# A minibinder for L-fucose mutarotase

The starting design was an 84-residue helical minibinder, set with its first and third helices against a largely helical patch of L-fucose mutarotase from Chloroflexota. All structures and binding outcomes here came from computation, not from experiment.

Target: MRTYGLVINLNDDPKVISEYKKFHKSVWPKVKSDIIDSGITQMKIFIFEATLFMYLEASEDFDFSLLANASKETKEWNKLMSILQVPVSSVKPGEWWHQLEKVYDLKW

Starting design: SEEEEEEEYEALIDELFELLDEVVELYAKAANGDIDPEEFKEIIKYFKEKAEELKEKVKKFENKKRAKNIYNAIKSLIEFLDEQ

On binder helix 1, E10 and D14 formed salt bridges with target K15, and D21 with target K22. Between and beyond them, I13, F17, L20, V24, Y27 and A28 lay along the target from K15 past F23 to W28. On helix 3, L77 and F80 covered target L80 and I83, while R66 and E83 paired with target D13 and K79. Each candidate was made from the baseline, the best design up to that point, and compared with it.

## L20N/A73P/L77E/F80W

By the model's reckoning, this candidate was a far weaker binder than the baseline. It could not be placed reliably on the target. Binder L20 had rested against target F23 and L84, L77 against I83, and F80 against E76, K79 and L80. Polar groups at hydrophobic contacts, a bulkier ring and a proline within helix 3 could each have contributed.

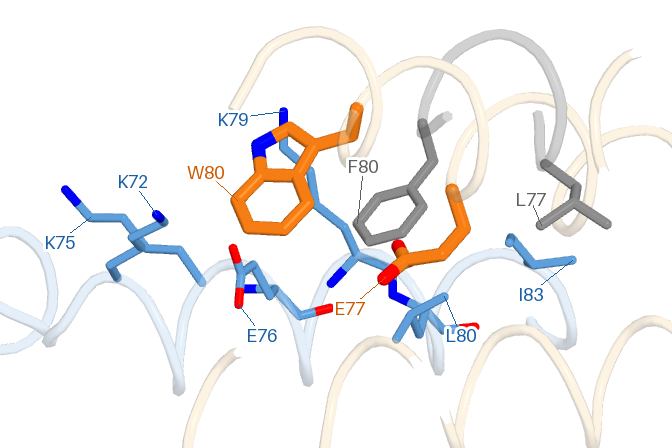
F80W and L77E laid onto the earlier pose near target E76, K79, L80 and I83, with old side chains gray, new ones orange and target residues blue. Only one of the repeated predictions is pictured each time, with dashes for its possible hydrogen bonds; the text counts only contacts that most of the models share.

## I13M

When I13M was introduced, predicted binding held steady. The isoleucine in helix 1 had leaned on target K15, whereas the more flexible methionine only grazed K15 and D13. That hydrophobic contact apparently contributed little.

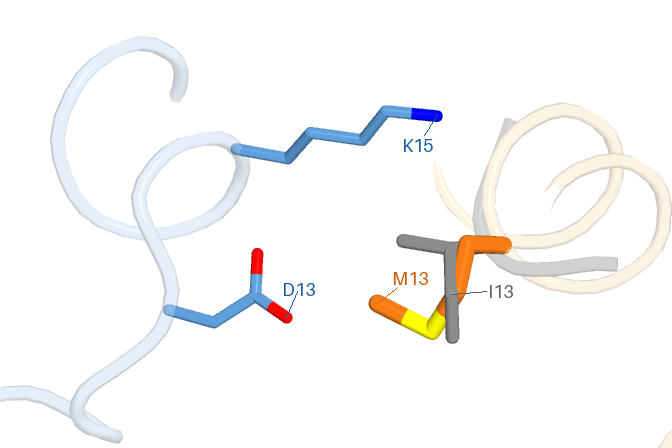
I13M beside target D13 and K15.

## Y27V

Y27V registered no real change in modelled binding. Valine kept the tyrosine's contacts with target W28 and E76, suggesting that this helix 1 position did not need an aromatic ring.

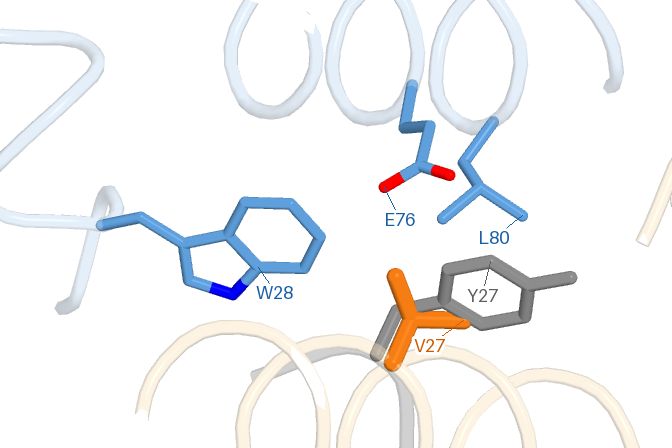
Y27V with target W28, E76 and L80.

## E10Q

With E10Q in place, the binder was expected to bind about as well as before. The neutral amide made no lasting contact, and both this position and binder D14 lost their salt bridges to target K15, while binder F17 reached target L84. The exposed charge pairs may have been worth little, or the new contact may have compensated.

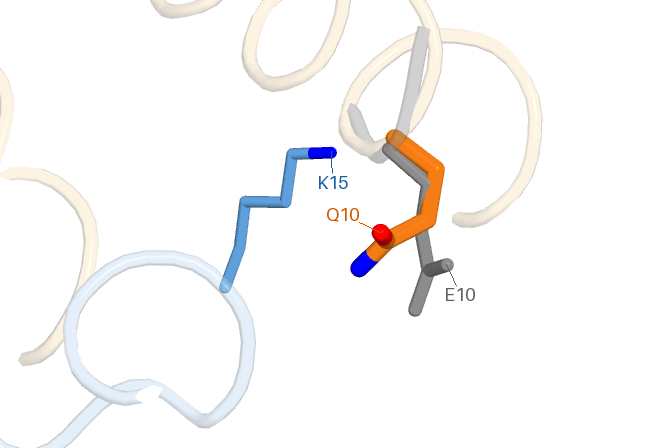
E10Q near target K15.

## E83Q

Making E83Q left computed binding about where it was. The salt bridge from the end of helix 3 to target K79 disappeared without replacement. Such pairs compete with water, which may explain the tolerance.

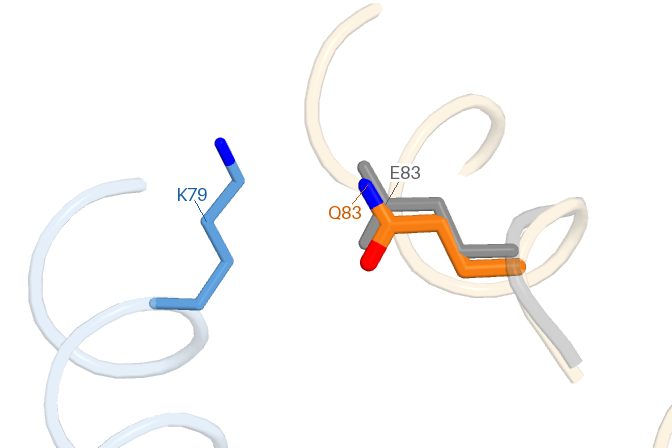
E83Q near target K79.

## I13V/D14S/R66W/N69S

The model judged this candidate about as good a binder as the baseline. Binder V13 only brushed target K15, S14 hydrogen-bonded to it in place of a salt bridge, and E10 lost its pairing with it. On helix 3, W66 gave up the arginine's bridge to target D13, and position 69 stayed at the fringe of target N11. The contacts did not explain why these losses cost so little.

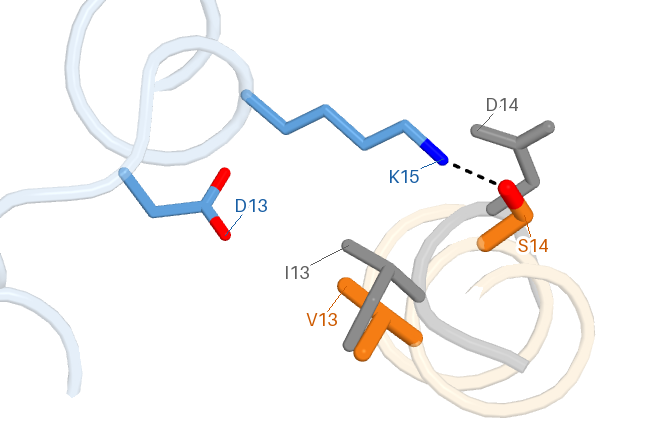
D14S and I13V with target D13 and K15.

## R66Y

When R66Y was introduced, predicted binding declined. Tyrosine traded the salt bridge with target D13 for contact with target D12 and a hydrogen bond to its backbone. A positive charge should suit this acidic loop, but the previous candidate had lost the same bridge without a net penalty, so charge was at most a partial explanation.

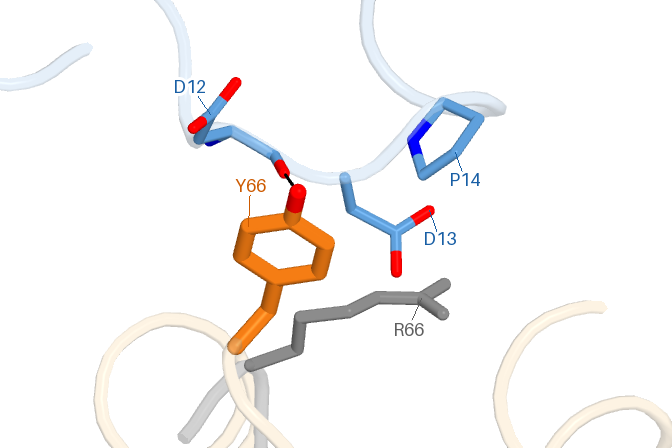
R66Y with target D12, D13 and P14.

## I13T

I13T was a predicted improvement and became the baseline. Threonine is branched like isoleucine but carries a hydroxyl, which hydrogen-bonded to target K15. Methionine and valine could not offer that bond, making it a plausible source of the gain.

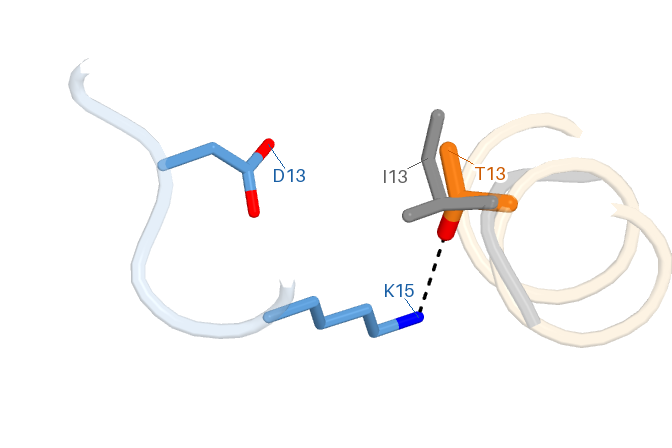
I13T beside target D13 and K15.

## A31V/L77G/F80S/Q84W

With these swaps in place, the binder was expected to bind far worse, and the model found no dependable placement for it. Binder A31 had touched target E73, and the terminal Q84 had skimmed E76. Glycine and serine removed the hydrophobic side chains that covered target L80 and I83, and glycine also tends to destabilize helices. Positions 77 and 80 had changed in the first candidate too, which cast suspicion on them without isolating either.

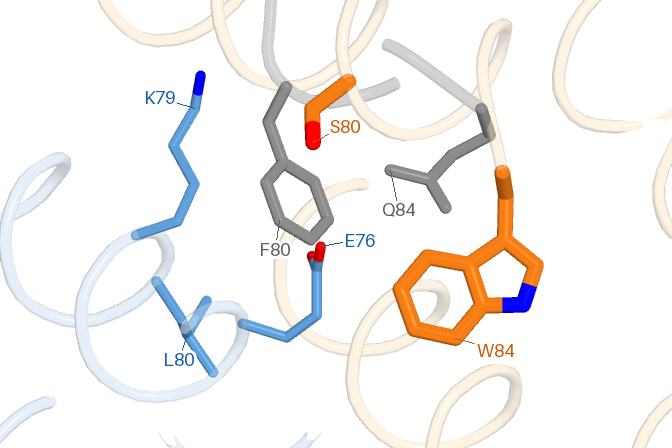
F80S and Q84W with target E76, K79 and L80.

## D14V/F17L/A28L/A73I

Making these swaps left modelled binding roughly unchanged, so the I13T baseline stayed. Binder L17 and L28 kept their predecessors' partners, V14 lay against target K15 without a salt bridge, and I73 reached target N11, I83 and L84. Binder E10 and T13 lost hydrogen bonds to K15, perhaps cancelling the added hydrophobic contact.

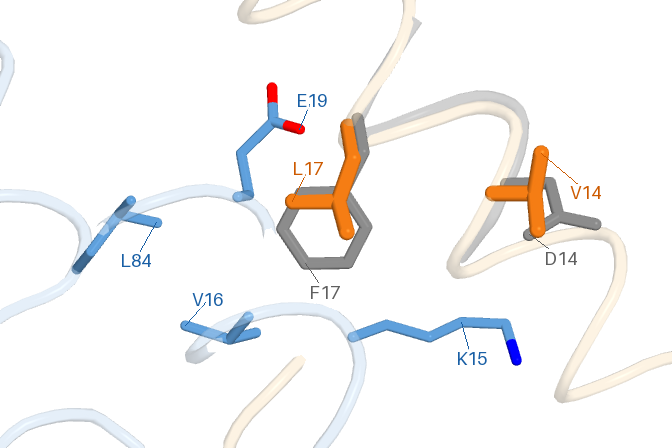
F17L and D14V with target K15, V16, E19 and L84.

## Y27V/A28Q/N69K/A73V

By the model's reckoning, this candidate was a stronger binder, and all its swaps joined I13T in the new baseline. Binder Q28 added a hydrogen bond to target W28 while still lying against it. K69 reached into the acidic loop, hydrogen-bonding with target N11 and the backbone of D12. V27 kept the tyrosine's partners, and V73 made only glancing contacts. Y27V alone had been neutral earlier, so the new polar contacts were a plausible explanation, though no swap could be credited individually.

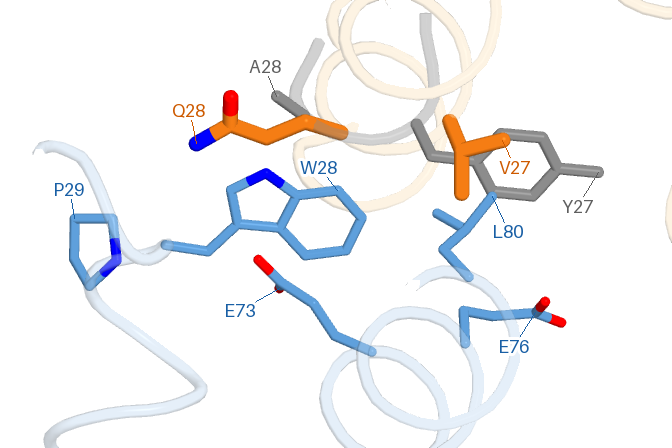
Y27V and A28Q with target W28, P29, E73, E76 and L80.

## F80V

When F80V was introduced, predicted binding held steady. Valine retained target I83 but no longer reached K79 or L80. Elsewhere, binder Y9 and I70 picked up target D13, while V27 lost W28 and K69 lost its bond to D12. The ring thus seemed dispensable when a smaller hydrophobic residue replaced it and binder L77 remained.

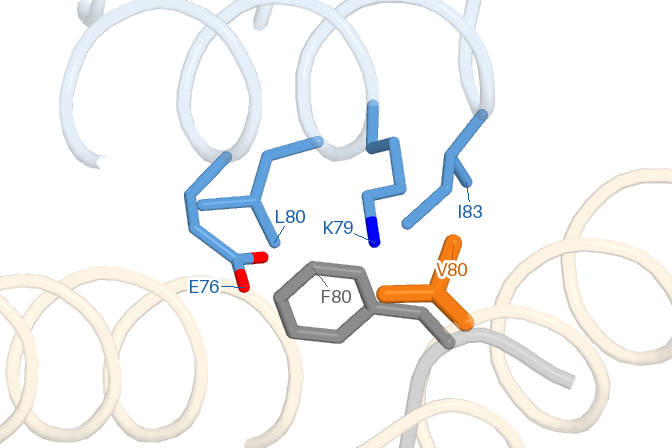
F80V with target E76, K79, L80 and I83.

## A31V

A31V registered no real change in computed binding. Valine extended this helix 1 contact from target E73 to W28 and E76 without evident benefit. Its tolerance here suggested that it had not caused the earlier collapse by itself.

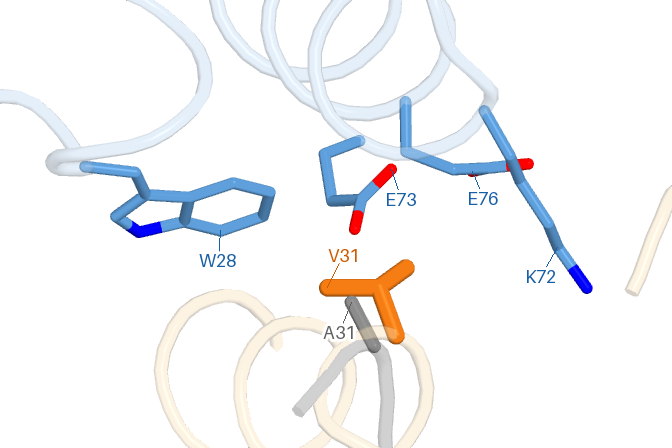
A31V with target W28, K72, E73 and E76.

## D21R

With D21R in place, the binder was expected to bind far worse. The aspartate had sat near the like-charged target E19 while pairing with K22. Arginine lost that bridge and scarcely met E19. The binder shifted, and although it gained some hydrophobic contacts, E10 and T13 lost hydrogen bonds to target K15. Repulsion from K22 may have displaced helix 1.

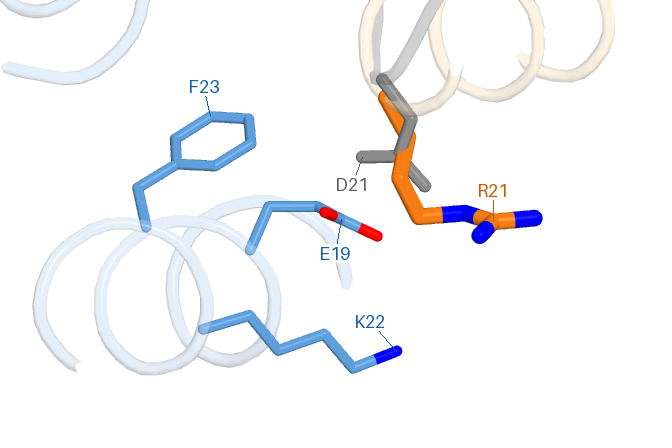
D21R with target E19, K22 and F23.

## D14S

Making D14S left predicted binding about the same. Serine made no persistent contact, so the salt bridge to target K15 was lost, while binder Y9 and I70 gained contact with target D13. As in the earlier combinations, the acid at position 14 appeared optional.

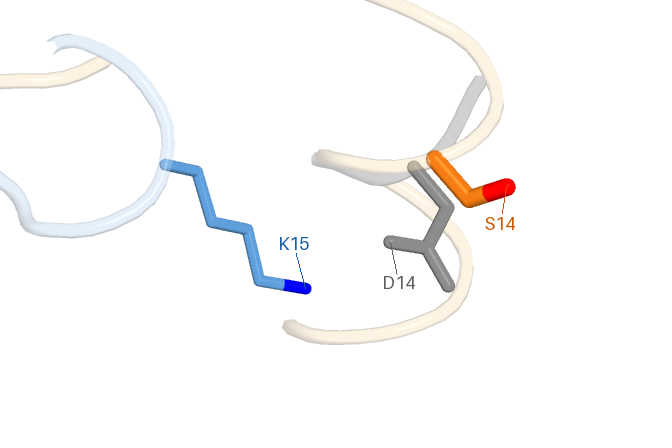
D14S near target K15.

## F17M

The model rated F17M level with the baseline, which stayed. Methionine covered target K15, V16 and E19 as phenylalanine had, although binder T13 and K69 lost hydrogen bonds and other contacts formed nearby. Together with the earlier leucine, this suggested that hydrophobic bulk mattered more than aromaticity here.

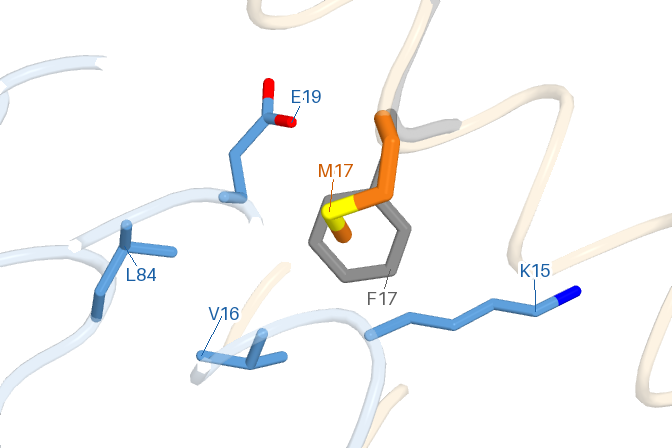
F17M with target K15, V16, E19 and L84.

## Final design

The best design carried I13T/Y27V/A28Q/N69K/A73V. It was predicted to bind far better than the start, with a confidently modelled interface.

Final sequence: SEEEEEEEYEALTDELFELLDEVVELVQKAANGDIDPEEFKEIIKYFKEKAEELKEKVKKFENKKRAKKIYNVIKSLIEFLDEQ

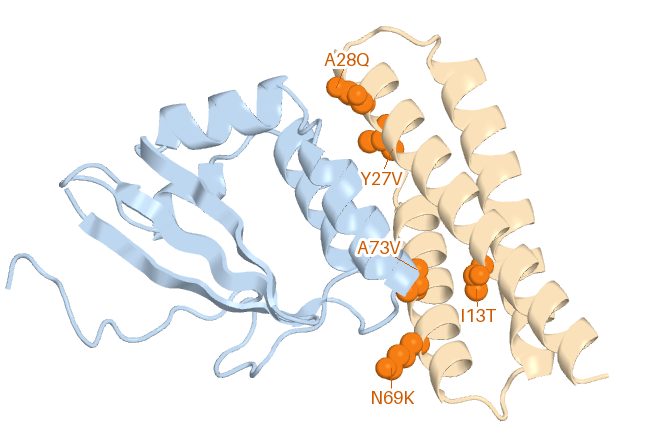
The final complex, with the target pale blue, the binder pale orange and side chains that differ from the start as orange spheres.

## What the target wants

The predictions favored a hydrophobic face at binder positions 17, 20, 24, 27, 77 and 80, covering target V16, F23, W28, L80 and I83. Aromatic rings were optional at 17, 27 and 80. Around that face, they favored threonine at 13 for target K15, aspartate at 21 for K22 and, as part of a combination, glutamine at 28 for W28 and lysine at 69 for the N11–D12 loop. The acids at binder 10, 14 and 83 were individually replaceable.

The predictions disfavored arginine at 21, tyrosine at 66, and combinations that put polar residues, glycine or proline into the binder's hydrophobic face.